Engineer: The target is a methyl-accepting chemotaxis protein from Klebsiella pneumoniae.

Target sequence: GEAVEQGQRVIGLSLTGLHALVGEVQQNAQMIEKLAEESATIGGVLTVIRSIADQTNLLALNAAIEAARAGEAGRGFAVVADEVRSLAQRTAGATAEIQTLIAGLQSAAHQSVQGLQHQGTDAVPPGDG

Starting binder: SDDAEKEAEKIKKAIEEIDDYMEKLDKAYDDLKEEEKELKDSDDADGKKLGKAAEAVIDSKELELDQLKLVRNALKKAKSILEKKAKGAS

Predicted starting complex, target first:
């Protein structure tokens, strides 16, 4: 009677909710993998930036030395060369901070992908079943 | 959810720091270009050496700015992914 119809309706809504949850878990896994890929790309570019910053620091130091040798003619340049050197040192520090952030994202994404793949496997039968 | 929001906030701050740094870098290199112009007119050997050193530093600017733009853009994509995850989880 009425109780049976309400029970069938609740079971149907529960099955629909389970299917939606499995789909949501699979989409989350894809988003997390994409995040891991972007994080790896950022990490590679940061390595290049660190190399450029180290090189710029040395070039600016050399320019500051040459400005000192130029005496009065080099005074204005020496000030700017010191500023460029300071910026290069800050770039190296900032790059290290972003590397730490990216390492955390890569680690969190890797663990989430493993957890979601395990959860998705448990929730969705194999294709031969 | 809460972790995704915290990570997105950290990325937002990193983007702001990159934008601030790029502005300062661009200004410092513009000042360096002005100083280099004055040195190119020099007749003495020390001025010519300084001009060459200035040119080497200036040449590194565009490569550095290009790489910073790539990082900033990739960080924006990562932030967008995290924000979608946070909204989808709530």
């Amino acid at each position: 009677g009425e109780a049976v119809e309400q029970g069938q309706r609740v079971i149907g809504l529960s099955l629909t909710g389970l299917h939606a949850l499995v789909g949501e878990v699979q989409q989350n896994a894809q988003m997390i993998e994409k995040l891991a890929e972007e994080s790896a790309t950022i990490g590679g570019v940061l390595t290049v930036i660190r190399s450029i910053a180290d090189q710029t620091n040395l070039l600016a130091l050399n320019a500051a030395i040459e400005a000192a040798r130029a005496g009065e003619a080099g005074r204005g340049f020496a000030v700017v060369a010191d500023e460029v050197r300071s910026l290069a040192q800050r770039t190296a520090g900032a790059t290290a901070e972003i590397q730490t952030l990216i390492a955390g994202l890569q680690s969190a994404a890797h663990q989430s992908v493993q957890g979601l793949q395990h959860q998705g496997t448990d929730a969705v039968p194999p294709g031969d079943g | 959810s809460d972790d995704a929001e915290k990570e997105a906030e950290k990325i937002k701050k990193a983007i702001e720091e990159i934008d601030d740094y790029m502005e300062k870098l661009d200004k410092a290199y513009d000042d360096l270009k002005e100083e280099e112009k004055e040195l190119k007119d020099s007749d003495d050997a020390d001025g010519k050496k300084l001009g060459k050193a200035a040119e080497a530093v200036i040449d590194s600017k565009e490569l550095e700015l290009d790489q910073l733009k790539l990082v900033r853009n990739a960080l924006k994509k990562a932030k967008s992914i995290l924000e979608k995850k946070a909204k989808g989880a709530s």

Analyst: Every structure and binding outcome here is a computed prediction, not a measurement.

Engineer: The first round is K85S, in the binder's second helix, where lysine grazes target M31 and I32. Does that make a better or worse binder?

Analyst: A worse one, as predicted, with no reliable placement on the target. Lysine's long carbon chain may cover those nonpolar residues in a way that short, polar serine cannot.

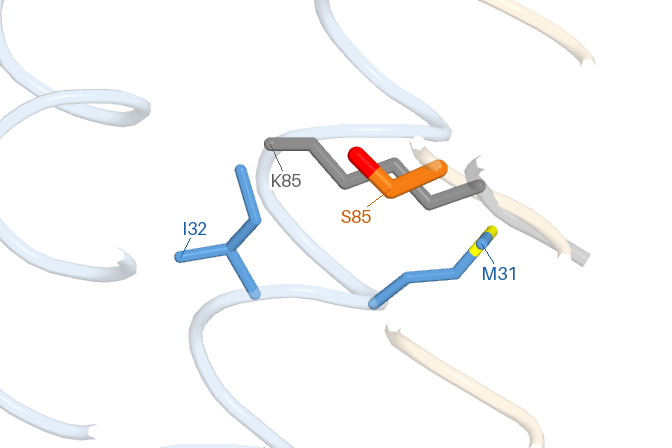
K85S near target M31 and I32, with the old side chain gray, the new one orange and target residues blue. In every panel, a dashed line is a polar contact in that particular model; a bond that most other predictions lack is treated as absent in the text.

Engineer: Binder E35, in the first helix, rests against target G76 and F77. Where does E35K stand against the incumbent, still our starting design?

Analyst: Behind it in predicted binding, and its position is uncertain. The edit reverses a charge, but neither target neighbor is charged, so the contacts offer no clear explanation.

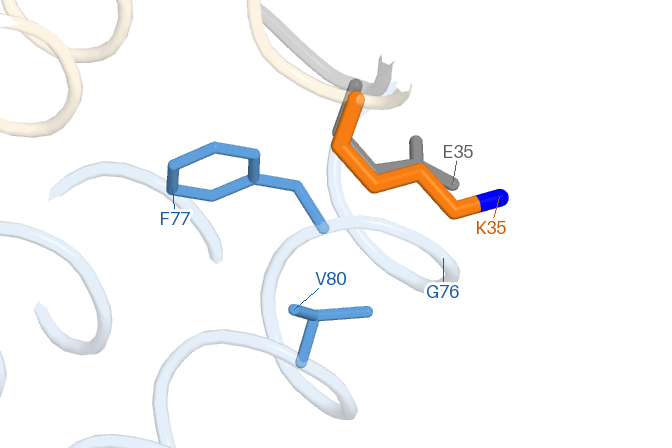
E35K beside target G76, F77 and V80.

Engineer: Binder L25, also in the first helix, lies against target L87. Would L25I loosen the hold?

Analyst: No, the modelled hold is about the same. Isoleucine only brushes target L87, so close packing there seems dispensable, at least with another hydrophobic residue. The incumbent stays.

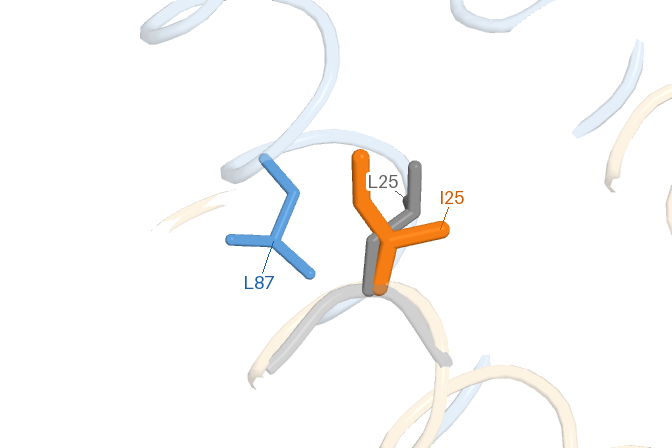
L25I next to target L87.

Engineer: Binder L70, in the second helix, meets target V45. Would L70K mature affinity?

Analyst: No, predicted affinity stays flat, and we keep leucine. Lysine still reaches target V45, although binder L63 loses target I52. Its carbon chain probably substitutes for leucine while the charged tip stays in water.

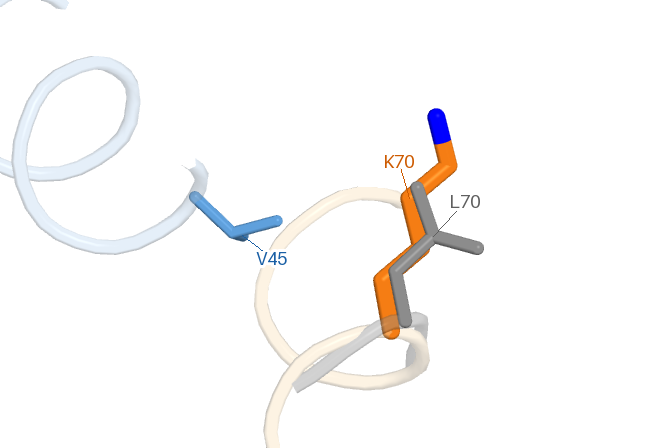
L70K next to target V45.

Engineer: Back to binder E35, against target G76 and F77. Does E35Y enhance binding?

Analyst: No, it reduces predicted binding and leaves the arrangement unresolved. An aromatic ring might seem a natural partner for phenylalanine, but tyrosine may be too bulky this close to the target's backbone.

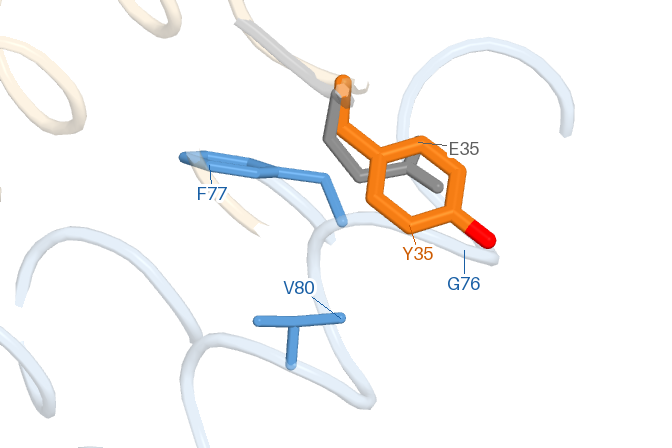
E35Y beside target G76, F77 and V80.

Engineer: In the second helix, binder D46 touches target A70, and binder A54 touches target F77. Does D46N/A54K raise, lower or preserve binding?

Analyst: It lowers computed binding, and no dependable complex emerges. Lysine could be crowding a space suited to alanine, but the loss of aspartate's charge comes with it, so neither edit can be singled out.

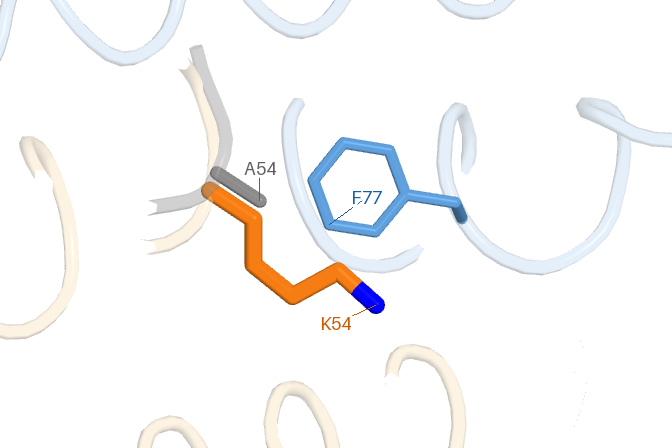
A54K near target F77.

Engineer: Binder A14, in the first helix, skims target L101. Binder L50, in the second, contacts target E66, A67 and F77. Is A14I/L50E better or worse?

Analyst: Far worse in the prediction, with no trustworthy fit. Glutamate would bring a negative charge into a largely nonpolar patch beside target E66. That is a plausible cause, though A14I may contribute.

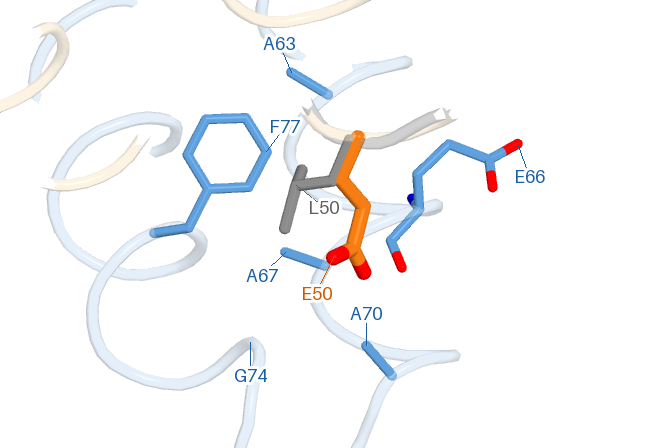
L50E among target A63, E66, A67, A70 and F77.

Engineer: Binder I81, late in the second helix, sits against target M31, K34 and L35. Where does I81E stand?

Analyst: It is predicted to trail the incumbent, and its docking is unclear. Glutamate could in principle pair with target K34, but giving up hydrophobic cover for the methionine and leucine probably costs more.

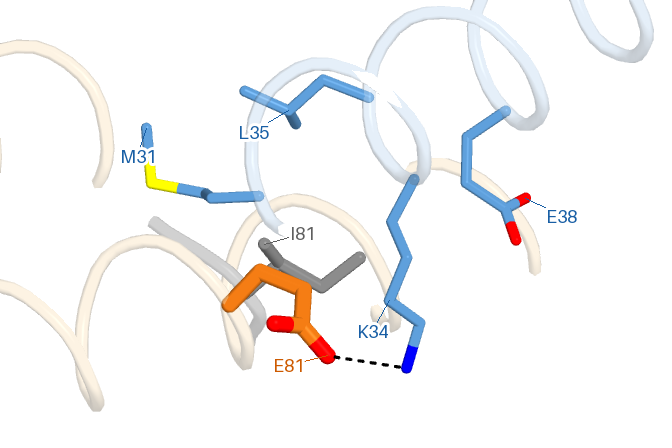
I81E near target M31, K34, L35 and E38.

Engineer: Would D46E, at the binder aspartate touching target A70, loosen the hold?

Analyst: No, the expected hold is essentially unchanged. Glutamate leans on target R69 instead, with no salt bridge indicated. This position seems to accept either acid, and we keep aspartate.

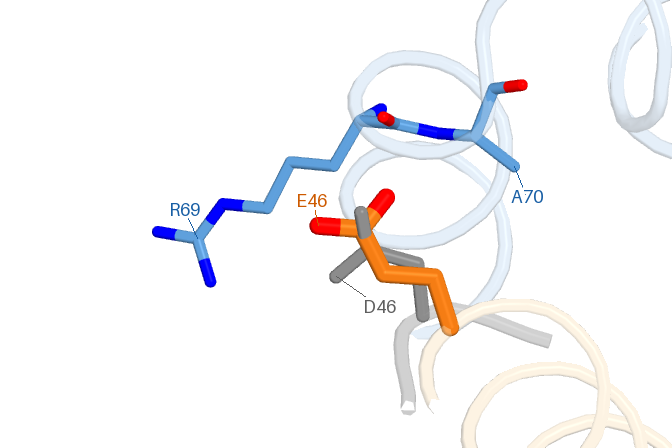
D46E beside target R69 and A70.

Engineer: Binder L50 again, touching target E66, A67 and F77. Is L50W an affinity-maturing edit?

Analyst: No, it erodes predicted affinity, and the binder finds no convincing position. Tryptophan is hydrophobic but much larger. Together with the glutamate variant, this suggests the site needs both nonpolar character and a moderate size.

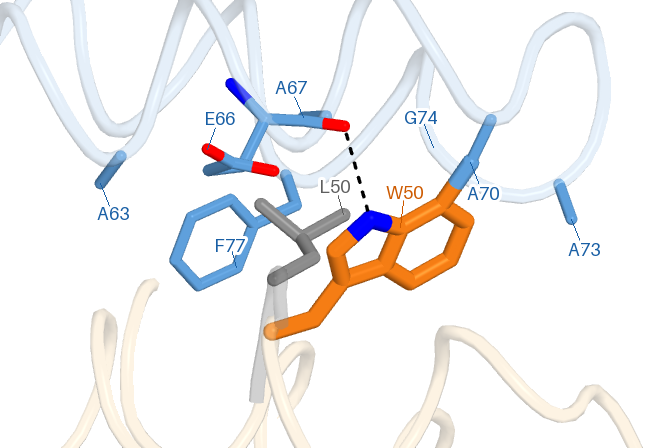
L50W among target A63, E66, A67, A70 and F77.

Engineer: Binder I81 contacts target M31, K34 and L35, while binder K85 lightly meets target M31 and I32. Does I81T/K85I enhance binding?

Analyst: No, modelled binding is about level, so neither edit is kept. Threonine retains target M31 and L35 and hydrogen-bonds to target E38, while isoleucine settles onto target M31 and I32. Binder K84 gains target M31, and binder K77 loses target E38. Gains and losses may cancel, but the edits' separate effects are unknown.

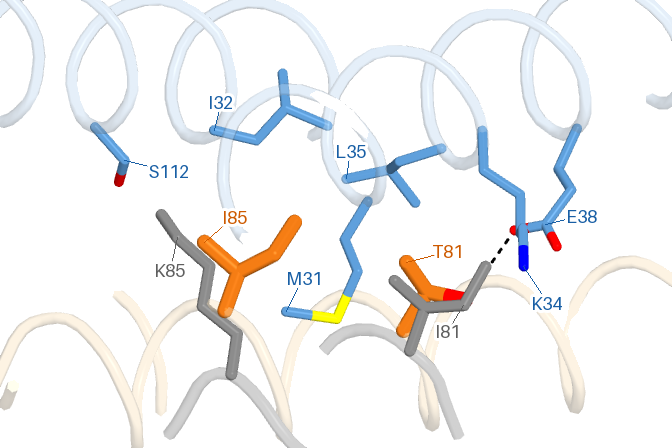
I81T/K85I near target M31, I32, K34, L35 and E38.

Engineer: Binder V57, in the second helix, rests on target L59. Does V57T raise, lower or preserve binding?

Analyst: It lowers predicted binding, leaving the placement in doubt. Threonine has nearly valine's shape but replaces a methyl with a hydroxyl, so the likely cost is burying a polar group against leucine.

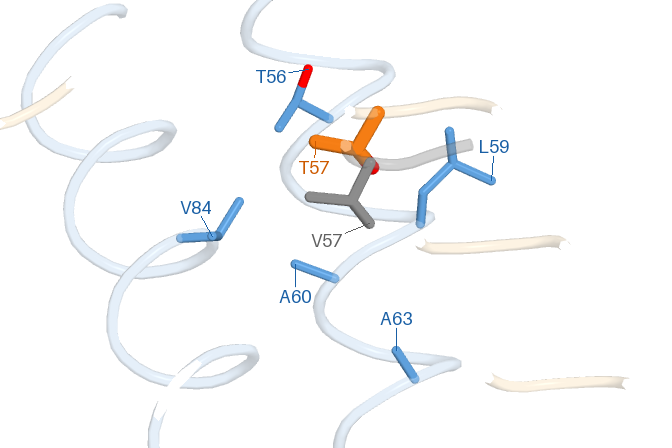
V57T among target T56, L59, A60, A63 and V84.

Engineer: Further along that helix, binder V71 touches target V45, L46 and I49. Does V71L give a better or worse binder?

Analyst: A better one by prediction, and it becomes the incumbent. Leucine lies against target L46 and I49 but no longer V45. Binder I11, I18 and Q67 also lose target L105, I98 and V45, respectively. Contacts alone don't explain the gain, though leucine may fit more snugly and generally favors helices more than valine does.

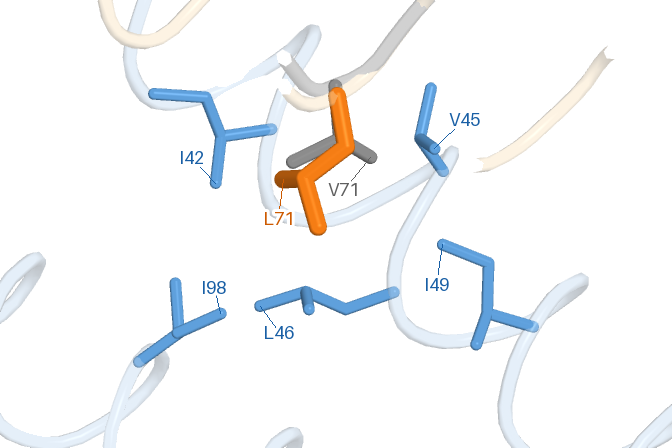
V71L among target I42, V45, L46, I49 and I98.

Engineer: Binder E35 lies against target G76 and F77, and binder S60, in the second helix, hydrogen-bonds to target T56. Where does E35P/S60D stand against the V71L incumbent?

Analyst: Far behind in predicted binding, with no credible docked arrangement. Proline tends to disrupt helices, and aspartate puts a charge where a small hydroxyl made a hydrogen bond. Either or both could be responsible.

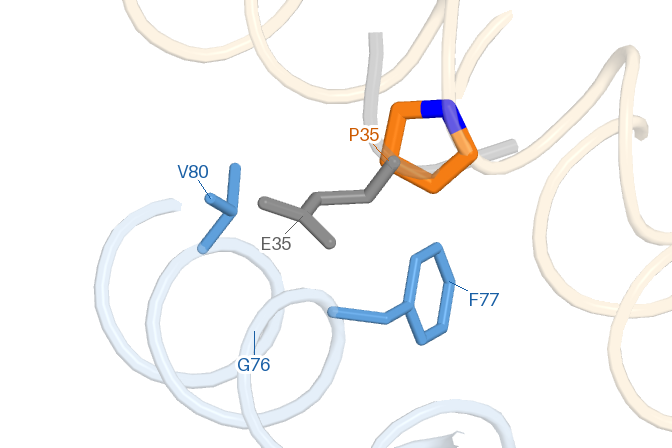
E35P near target G76, F77 and V80.

Engineer: E35K comes up again, now alongside V71L, replacing the binder glutamate against target G76 and F77. Does it loosen the hold?

Analyst: Yes, the computed hold weakens. This time lysine can be placed, touching target G76, F77 and V80, so lost contact is not the explanation. Glutamate has fared better than every replacement, for reasons these contacts don't reveal.

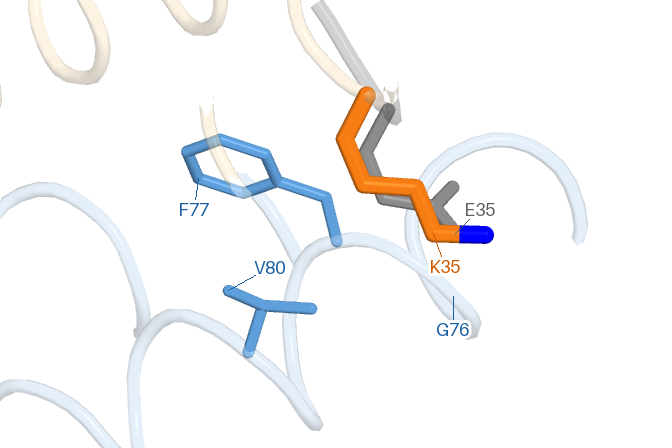
E35K in the V71L binder, beside target G76, F77 and V80.

Engineer: Binder D31, in the first helix, touches target V80 and sits near the similarly charged target E83. Would D31K mature affinity?

Analyst: No, expected affinity stays flat, and aspartate remains. Lysine keeps target V80 and removes the like-charge pairing, while binder L71 picks up target I42. That repulsion was probably mild, perhaps screened by water.

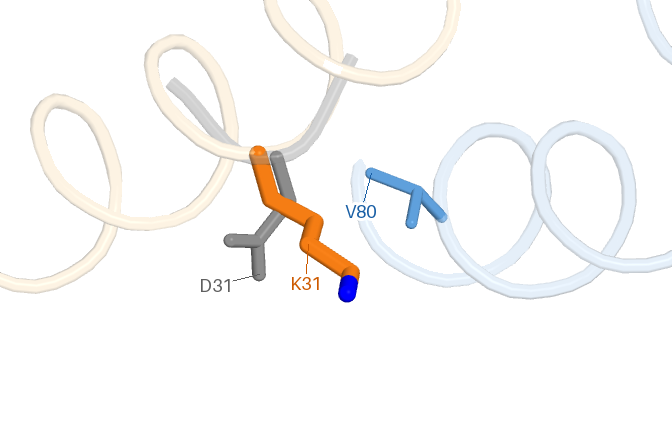
D31K next to target V80.

Engineer: Binder L75, in the second helix, presses against target I42. Does L75W enhance binding?

Analyst: No, it sharply reduces predicted binding, and the complex cannot be modelled with confidence. Tryptophan's rigid double ring probably needs more room than this site offers, which could push the helices apart.

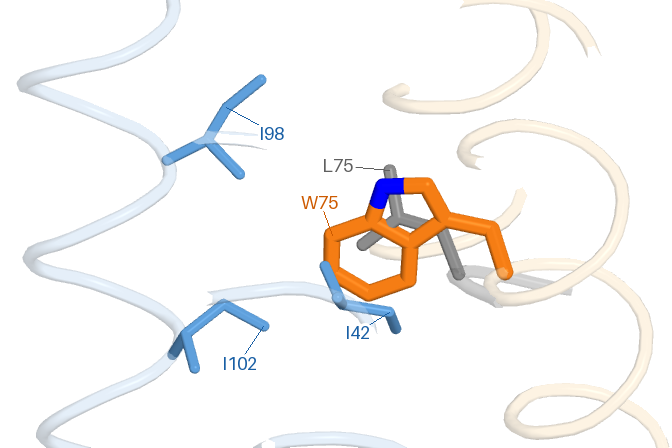
L75W among target I42, I98 and I102.

Engineer: Binder V57 still rests on target L59. Does V57I raise, lower or preserve binding?

Analyst: It raises predicted binding and joins V71L in the incumbent. Isoleucine keeps target L59 and adds A60. Binder A28 gains target E83, binder L71 gains target I42, and binder K49 no longer sits near the like charge of target R69. Given the threonine result, this site appears to reward nonpolar filling, with space for an extra carbon.

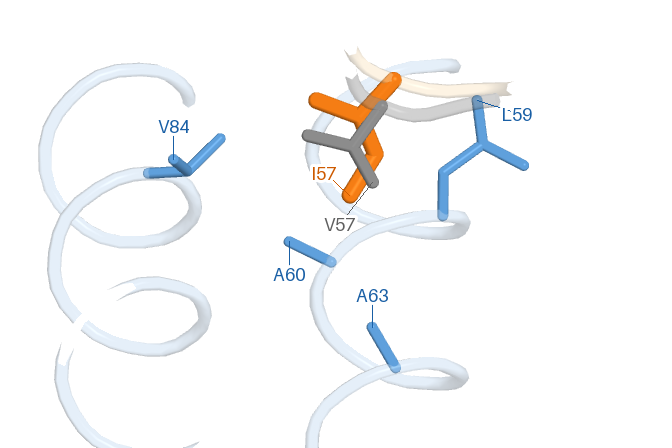
V57I among target L59, A60, A63 and V84.

Engineer: Binder Y21, in the first helix, contacts target L87 and hydrogen-bonds to target T91. Binder L68, in the second, touches target I49. Is Y21E/L68W better or worse?

Analyst: Better, as modelled, and both edits are kept. Tryptophan spans target I49, T95 and I98, while glutamate gives up tyrosine's contacts and meets target A94. Binder K49 forms a salt bridge with target E66, and binder A53 reaches target F77. Binder I11, A28 and L63 lose target L101, E83 and I52, respectively. Removing tyrosine may make room for tryptophan, but neither edit appears alone, so the credit cannot be divided.

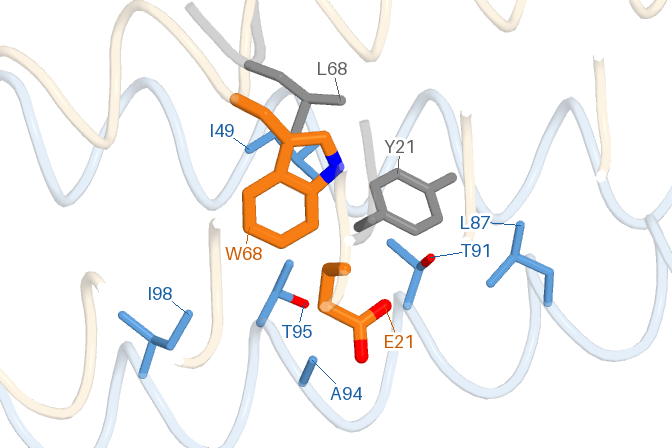
Y21E/L68W among target I49, L87, T91, A94, T95 and I98.

Engineer: Which design comes out best overall?

Analyst: The one carrying Y21E/V57I/L68W/V71L. It is predicted to bind far better than the start, with a confidently modelled interface.

Final binder: SDDAEKEAEKIKKAIEEIDDEMEKLDKAYDDLKEEEKELKDSDDADGKKLGKAAEAIIDSKELELDQWKLLRNALKKAKSILEKKAKGAS

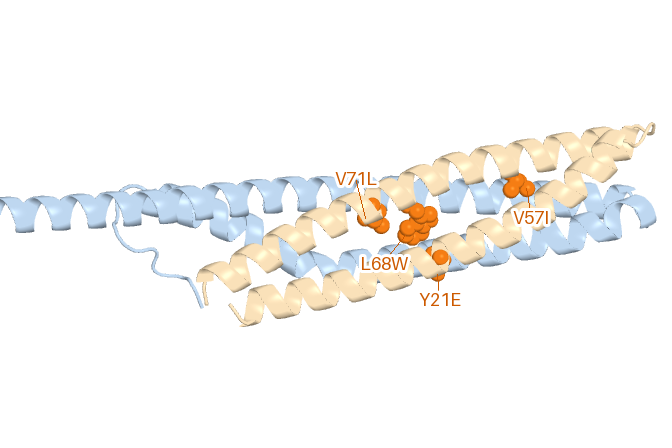
The final complex, with the target pale blue, the binder pale orange and side chains that differ from the start as orange spheres.

Engineer: So what does this target want from a binder?

Analyst: The predictions favor well-fitted hydrophobic side chains along its helices. On the binder's second helix, that means isoleucine at 57 against target L59 and A60, and leucine at 71 against target I42, V45, L46 and I49. Tryptophan at 68, reaching target I49, T95 and I98, is supported in combination with glutamate at 21.

They also favor retaining binder L50 against target A67 and F77, binder L75 against target I42, and binder I81 against target M31 and L35. Binder E35 is preferred beside target G76 and F77, and a long or hydrophobic side chain looks suitable at binder 85. Binder S60's hydrogen bond to target T56 and binder K49's salt bridge to target E66 are present in the final model, though neither is tested alone.

The binder edits to avoid, by these predictions, are tryptophan at 50 or 75, threonine at 57, glutamate at 81, serine at 85, and lysine or tyrosine at 35. Charges at 50, 54 or 60 and proline at 35 are suspect, but only from paired edits. Binder positions 25, 31, 46 and 70 each tolerate the single substitution tried, with no predicted gain.